# Mutating an antibody Fv against an SMI1/KNR4 family protein

The target was an SMI1/KNR4 family protein: MSKINELWNKEKLPTKDGIYFANGESFSFLAEFYPYVFIKKGESFNLVDFLNKNPDCITTIDIFQKIKIQMGGTCLLGEGSHGSEGFIAYISSDEKLNWVIYFEESNPFINAIELPDKFLEVESSANYRIILDLKNPINIVSIKGIEM

The starting Fv, numbered sequentially along each chain, was: VH: EVQLQESGPSLVKPSQTLSLTCSVTGDSIKHGQWSWIRKFPGNKLEYMGYIKRSGRKIYHPSLKSRISITRDTSKNQYYLQLNSVTTEDTATYYCARFANGYWGQGTSVTVSS VL: DIVLTQSPATLSVTPGDSVSLSCRASQSVSYNLHWYQQKSHESPRLLIKYVSRSLSGIPSRFSGSGSGTDFTLSINSVETEDFGMYFCQQFSSGSVTFGGGTKLEIK

Predicted structure:
């Protein structure tokens, strides 16, 4: 069982901006959320090594929404326990975690709308939206809302 | 369970510096955002500022010239300093973990000669 | 700076009455609007986060609604333990502010 699965089963996530795959791969995000939203894929990293150096970098999650995806699986959206945090998780049809995205300062993700071709538009409580390709979630497709 | 406890003087003279400590148990202050809030006589709440995970501080504009929020992660404590106090700084002071509802019990501070 | 205006300032009711407390923001805060209760000699207690999400242990008679600039806290059938101060709070646009409060008191 990968480290992210161990944390997820305890309703916990690491507090490093990124995407965590159930197979144990992890990639950082470079992200800012104020005054403008900017998200860029960062480098891969080893989650176990990160937590060994930063054992306190863990948050407890609160799930705000569960969205059943018409083409299969479920997205979970919510916050962490430290404020301003947000996460998006994808659970496959067999009820196993596929991946989870975490941001320290995104604010919670509170709603989502399924778009054609397994895309998902996800709304932050801070009045912006991101568009995810559920087939390739590491590449954030677009960001709407926070600009003038 | 996360618990926050304020400590410091209950009486401070005008022009002095008010210094308060928040001791946190059940969570690490290295994560999240940690704030100071005060309640004036008359039940008005003012969000004074907070310290982010990065150590960056965000202060209420009216206090920016005289407020300092700092932390000591090895003690799991964070601190408020408010310089040049006047009687208008008389309030109950709370520490809190940002937006998820964990507040200390509050400490009453009177500024008087 | 985002101003939150709460109305009424004081609301006098008899237990059993249903009431609505208003919070209006000077500009949109989207869903970043939260409600606190503060009873005498106690710390503020978070009741509702993100407009309508009740915390665990909050009685079902409390509910929140609204979006953008206009928000409401509703209390269905006020009980004697509900008397006290109610504050709204926002943390959108890089700021955190509280409303001026509504005092809920016995008639």
């Amino acid at each position: 069982m990968s480290k992210i699965n161990e944390l997820w089963n305890k309703e916990k996530l690491p507090t490093k901006d990124g995407i965590y795959f159930a197979n144990g791969e992890s990639f950082s995000f470079l992200a800012e959320f104020y005054p403008y939203v900017f998200i860029k894929k960062g480098e891969s990293f080893n989650l176990v090594d990160f937590l060994n150096k930063n054992p306190d970098c863990i948050t407890t999650i609160d799930i705000f929404q569960k969205i059943k995806i018409q083409m299969g699986g479920t997205c979970l959206l919510g916050e962490g326990s430290h404020g301003s945090e947000g996460f998006i998780a994808y659970i496959s049809s067999d009820e196993k975690l596929n991946w989870v995205i975490y941001f320290e300062e995104s604010n919670p993700f509170i709603n989502a709308i399924e778009l054609p071709d397994k895309f998902l538009e996800v709304e932050s409580s801070a009045n912006y939206r991101i568009i995810l390709d559920l087939k390739n979630p590491i590449n954030i497709v677009s960001i709407k809302g926070i600009e003038m | 369970e996360v618990q926050l406890q304020e400590s410091g003087p209950s009486l401070v003279k005008p022009s002095q510096t008010l210094s308060l400590t928040c001791s946190v148990t059940g969570d690490s202050i290295k994560h999240g955002q940690w704030s100071w809030i005060r309640k004036f006589p008359g039940n008005k709440l003012e969000y004074m500022g907070y310290i982010k995970r990065s150590g960056r501080k965000i202060y209420h504009p009216s206090l920016k010239s005289r407020i300092s929020i700092t932390r000591d992660t090895s003690k799991n404590q964070y601190y408020l300093q408010l310089n040049s106090v006047t009687t208008e700084d008389t309030a109950t002071y709370y520490c809190a973990r940002f937006a998820n509802g964990y507040w200390g019990q509050g400490t009453s501070v009177t500024v008087s000669s | 700076d985002i101003v939150l205006t709460q109305s009424p300032a004081t609301l006098s009711v008899t237990p059993g009455d249903s009431v609505s407390l208003s919070c209006r923001a000077s500009q949109s805060v989207s869903y970043n609007l939260h409600w606190y209760q503060q009873k005498s000699h106690e710390s503020p207690r978070l009741l509702i986060k993100y407009v309508s999400r009740s915390l665990s242990g909050i009685p079902s008679r409390f509910s929140g609604s609204g979006s953008g600039t206009d928000f409401t806290l509703s209390i269905n059938s006020v009980e004697t333990e509900d008397f006290g101060m109610y504050f709204c709070q926002q943390f959108s646009s890089g700021s955190v502010t509280f409303g001026g409060g509504t005092k809920l008191e016995i008639k």

All structures and effects on binding were computed from a model's assessment of the interface, and none was measured.

## Heavy-chain R97→G

Heavy-chain R97→G, in CDR-H3, ranked far higher than the starting design. The arginine had hydrogen-bonded to the backbone of target S81 and rested against target H82, whereas glycine made no lasting contact. Elsewhere, heavy-chain K30 settled against target D56, and light-chain S30 bonded to the backbone of target S125. Removing a bulky, charged side chain may have let the Fv seat better. This variant became the incumbent.

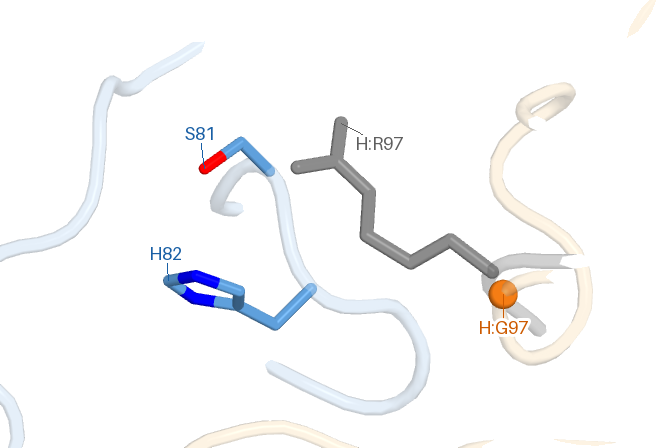
Heavy-chain R97→G beside target S81 and H82, with the old side chain gray, the new one orange and target residues blue. Only one of the repeated predictions is pictured each time, with dashes for its possible hydrogen bonds; the text counts only contacts that most of the models share.

## Heavy-chain A99→F + light-chain S93→P

Heavy-chain A99→F + light-chain S93→P ranked far lower than the incumbent and was discarded. In CDR-H3, phenylalanine reached target G83, where alanine had made no stable contact. In CDR-L3, proline lay against target Y34 and A126, while serine had only grazed target Y34 and M148. However, heavy-chain K30 lost its salt bridge to target D56, and heavy-chain N100 its hydrogen bond to the backbone of target S81. This variant could not separate the two mutations' effects.

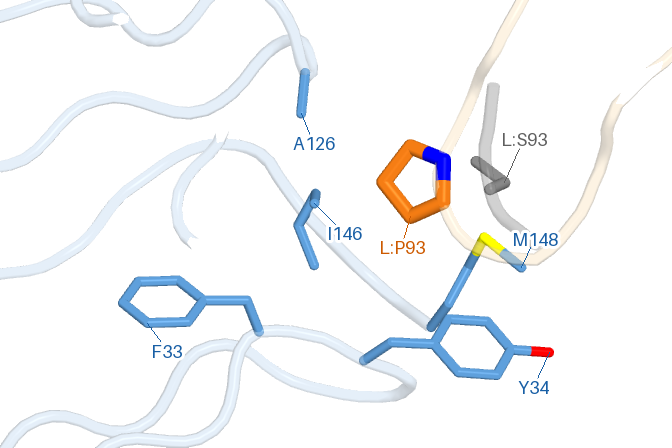
Light-chain S93→P among target residues including Y34, A126 and M148.

## Heavy-chain A99→F

Alone, heavy-chain A99→F was predicted to impair binding severely, so alanine stayed. The complex could not be modelled reliably enough to read its contacts. This mutation sufficed for a large loss, perhaps because the loop had no room for an aromatic ring.

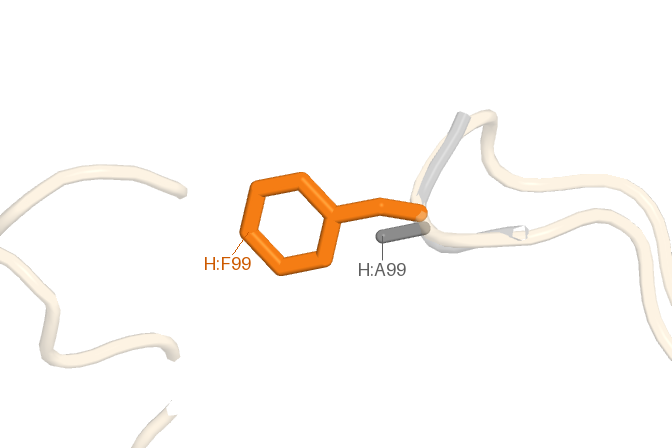
Heavy-chain A99→F, with no target residue near enough to draw.

## Heavy-chain K52→L

With heavy-chain K52→L in CDR-H2, the Fv was expected to be a much weaker binder. Leucine still touched target E105 but could not reproduce lysine's salt bridge to it, and hydrogen bonds to the backbones of target S81 and S125 also disappeared. A hydrocarbon side chain was probably a poor partner for the carboxylate. Lysine was retained.

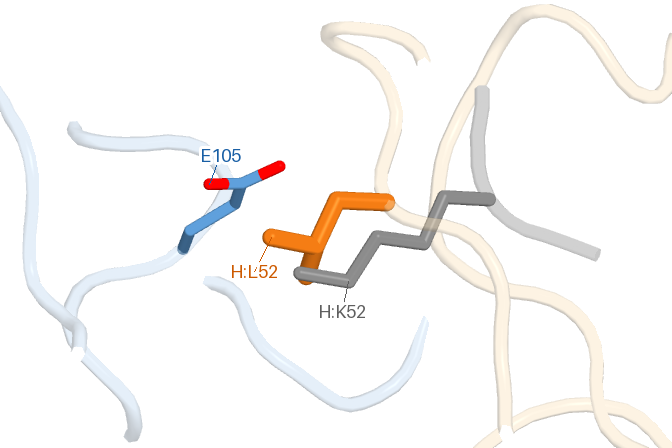
Heavy-chain K52→L opposite target E105.

## Heavy-chain F98→L + light-chain K49→R

Heavy-chain F98→L + light-chain K49→R ranked far worse and was dropped. The CDR-H3 phenylalanine had brushed target H82, G83 and S84, while the framework lysine had formed salt bridges with target D62 and E79 and leaned on target F64. The variant's placement was too uncertain to show what replaced these contacts. Both mutations were chemically conservative, and neither could be blamed individually.

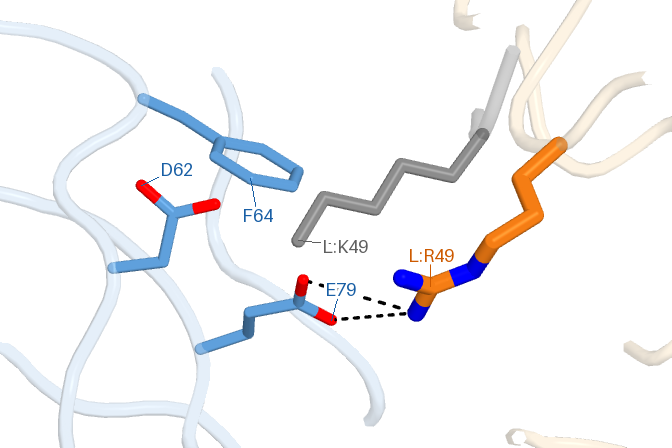
Light-chain K49→R near target D62, F64 and E79.

## Light-chain N32→D

Light-chain N32→D, in CDR-L1, left the ranking essentially unchanged. Aspartate preserved asparagine's hydrogen bond and packing with target S125 and added a hydrogen bond to target N107. Heavy-chain F98 gained contact with target S84, while heavy-chain K30 lost its packing against target D56. The exchange brought no clear benefit, and the incumbent stood.

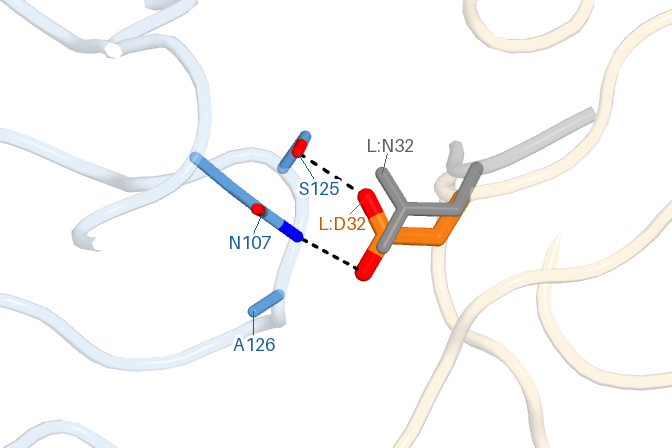
Light-chain N32→D beside target N107, S125 and A126.

## Light-chain S30→G + N32→D

By the model, light-chain S30→G + N32→D was more likely to bind, and both mutations were carried forward. Glycine gave up serine's hydrogen bond to the backbone of target S125 and most of its contact with target N127. Aspartate again bonded to target N107 and S125, and now also met target A126. Since aspartate alone had been neutral, glycine appeared to matter, either by itself or by letting CDR-L1 adjust around the aspartate.

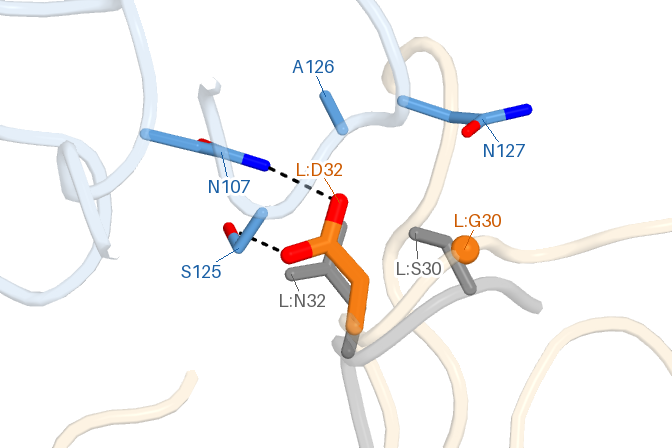
Light-chain S30→G + N32→D alongside target N107, S125, A126 and N127.

## Heavy-chain K52→L on the updated incumbent

In this background, heavy-chain K52→L ranked lower and was rejected. The salt bridge to target E105 gave way to a glancing contact, and heavy-chain N100 again lost its bond to target S81. Losses in both backgrounds suggested that the positive charge was useful here.

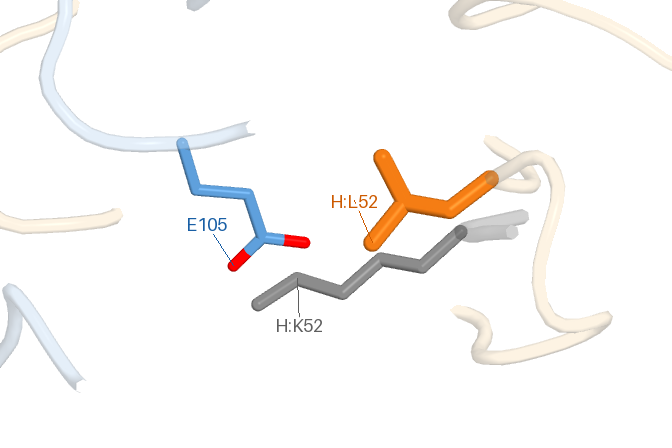
Heavy-chain K52→L next to target E105.

## Light-chain S93→P

Light-chain S93→P was predicted to improve binding and entered the incumbent. Serine had contacted only target Y34, whereas proline fitted against target Y34, A126 and M148. Its nonpolar ring plausibly suited this hydrophobic patch and may also have stiffened CDR-L3. The result pointed to heavy-chain A99→F as the cause of the earlier pair's loss, although the background had since changed.

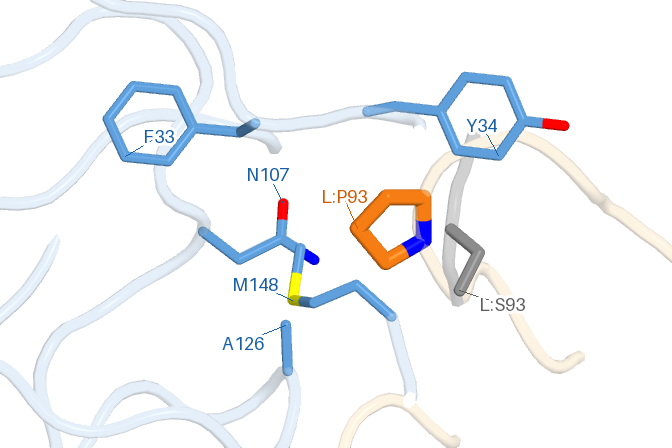
Light-chain S93→P with target residues including Y34, A126 and M148.

## Heavy-chain G32→I + light-chain Y50→E

The variant carrying heavy-chain G32→I + light-chain Y50→E ranked worse and was set aside. Isoleucine in CDR-H1 firmed up a marginal contact with target H82. In CDR-L2, tyrosine had nestled among target F64, E79, P108 and S125, hydrogen-bonding to E79 and the backbone of target G83. Glutamate kept only the packing with P108 and placed a negative charge near E79, while light-chain K49 lost its bridge to target D62. Repulsion and lost aromatic packing were likely causes, but neither mutation was tested alone.

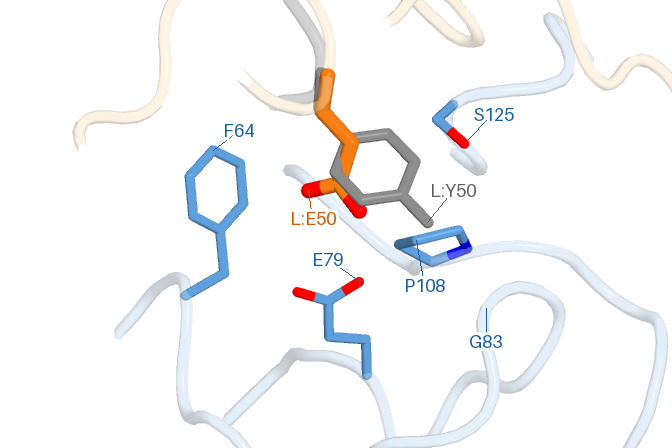
Light-chain Y50→E among target F64, E79, G83, P108 and S125.

## Light-chain D32→E

Light-chain D32→E made the Fv much less likely to bind, by the model, so aspartate remained. Glutamate kept the hydrogen bonds to target N107 and S125 and added one to the backbone of target A126, while light-chain Y50 lost its packing against target E79. These contacts did not explain so large a drop, though the longer side chain may have strained the fit.

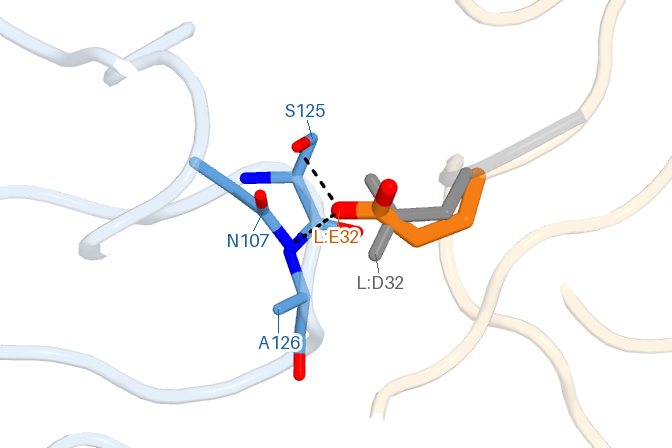
Light-chain D32→E beside target N107, S125 and A126.

## Heavy-chain N100→D

Heavy-chain N100→D, in CDR-H3, ranked level with the incumbent and was not adopted. Asparagine's hydrogen bond to the backbone of target S81 vanished without replacement, as did some light-chain contacts with target F64 and S125. That bond therefore seemed dispensable, and an unlikely sole cause of earlier losses.

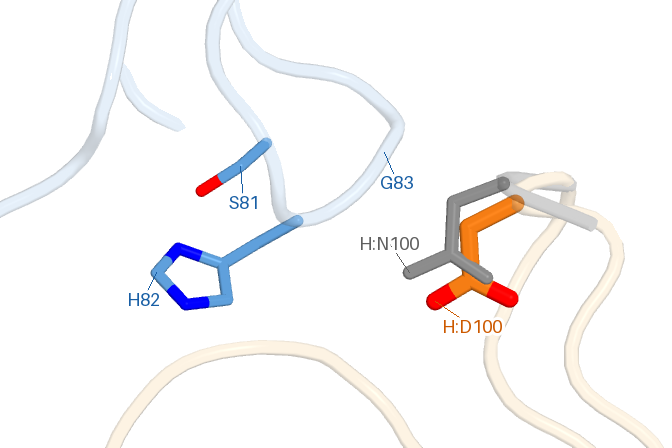
Heavy-chain N100→D near target S81, H82 and G83.

## Heavy-chain K30→E

Predicted binding hardly changed with heavy-chain K30→E in CDR-H1. A salt bridge to target D56 became a close approach of like charges, while the backbone of heavy-chain H31 gained a hydrogen bond to target H82. Either that bond compensated or the bridge had contributed little. The incumbent kept lysine.

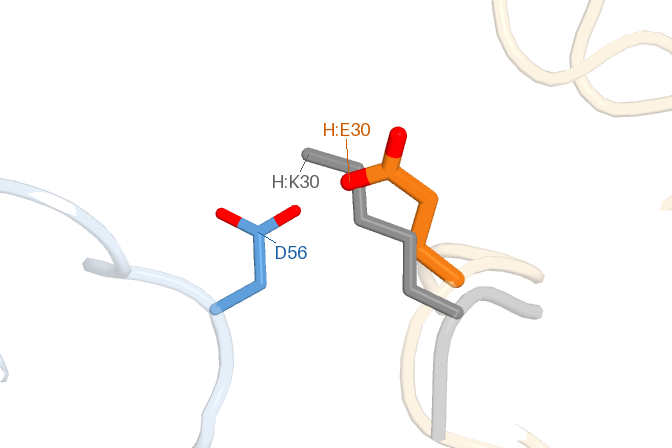
Heavy-chain K30→E opposite target D56.

## Heavy-chain R53→W

Heavy-chain R53→W, in CDR-H2, was expected to give a weaker binder and was not kept. Tryptophan lay against target E104 and hydrogen-bonded to it, but arginine's salt bridge was gone, as was the bond from heavy-chain D27 to target H82. New contacts, including a bridge from heavy-chain R56 to target E105, did not make up the difference, suggesting that E104 favored a charged partner.

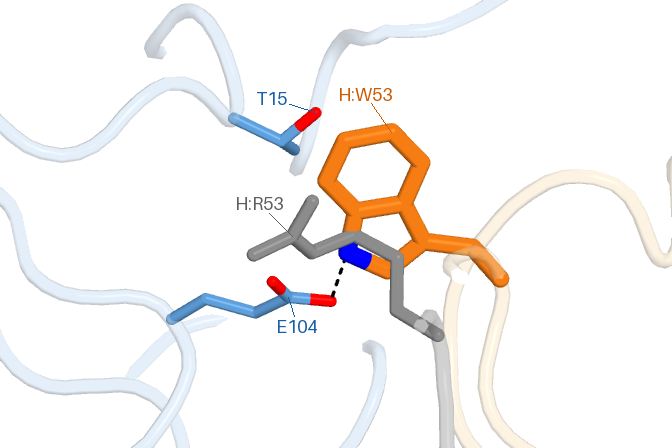
Heavy-chain R53→W beside target T15 and E104.

## Light-chain G94→D

Light-chain G94→D, in CDR-L3, ranked about the same, and glycine stayed. Aspartate made fuller contact with target Y34, and heavy-chain R53 gained hydrogen bonds to target G83 and S84. Possibly offsetting this, light-chain P93 and Y50 lost packing against target A126 and E79, respectively.

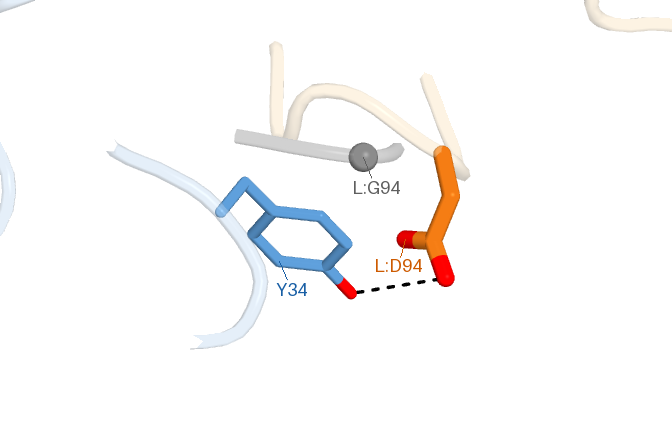
Light-chain G94→D next to target Y34.

## Light-chain R53→L

Light-chain R53→L, in CDR-L2, was predicted to impair binding and was discarded. Both side chains rested on target F64, but only arginine could hydrogen-bond to its backbone. That bond had also vanished in the neutral heavy-chain N100→D variant, so arginine's reach or its charge near this acidic region may have mattered too.

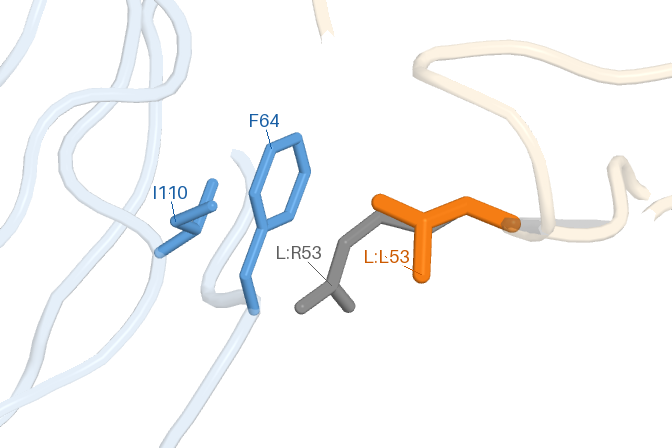
Light-chain R53→L near target F64 and I110.

## The final design and the target's preferences

The best design combined heavy-chain R97→G with light-chain S30→G + N32→D + S93→P: VH: EVQLQESGPSLVKPSQTLSLTCSVTGDSIKHGQWSWIRKFPGNKLEYMGYIKRSGRKIYHPSLKSRISITRDTSKNQYYLQLNSVTTEDTATYYCAGFANGYWGQGTSVTVSS VL: DIVLTQSPATLSVTPGDSVSLSCRASQSVGYDLHWYQQKSHESPRLLIKYVSRSLSGIPSRFSGSGSGTDFTLSINSVETEDFGMYFCQQFSPGSVTFGGGTKLEIK

It ranked far higher than the starting Fv, and its interface was predicted with confidence.

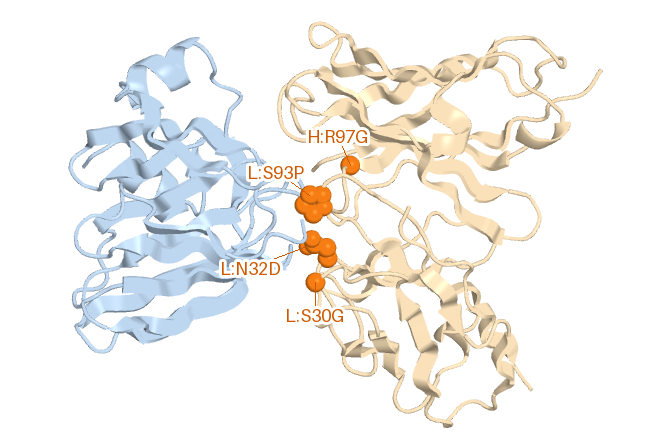
The final complex, with the target pale blue, the binder pale orange and side chains differing from the start as orange spheres.

The predictions favored positive charges at heavy-chain K52 and R53, facing target E105 and E104. Around target D62, F64 and E79, they favored keeping basic light-chain K49 and R53 and aromatic light-chain Y50, although K49 and Y50 were changed only in paired variants. They also favored proline at light-chain 93 against target Y34, A126 and M148, and a short hydrogen-bonding aspartate at light-chain 32 facing target N107 and S125, accompanied by glycine at light-chain 30. Heavy-chain 30 and 100 and light-chain 94 tolerated acidic replacements without benefit.

The largest predicted gain came from trimming heavy-chain 97 to glycine. By the model, the changes to avoid were added bulk at heavy-chain 97 or 99, a longer acid at light-chain 32, uncharged replacements at heavy-chain 52 and 53 or light-chain 53, and probably a negative charge beside target E79.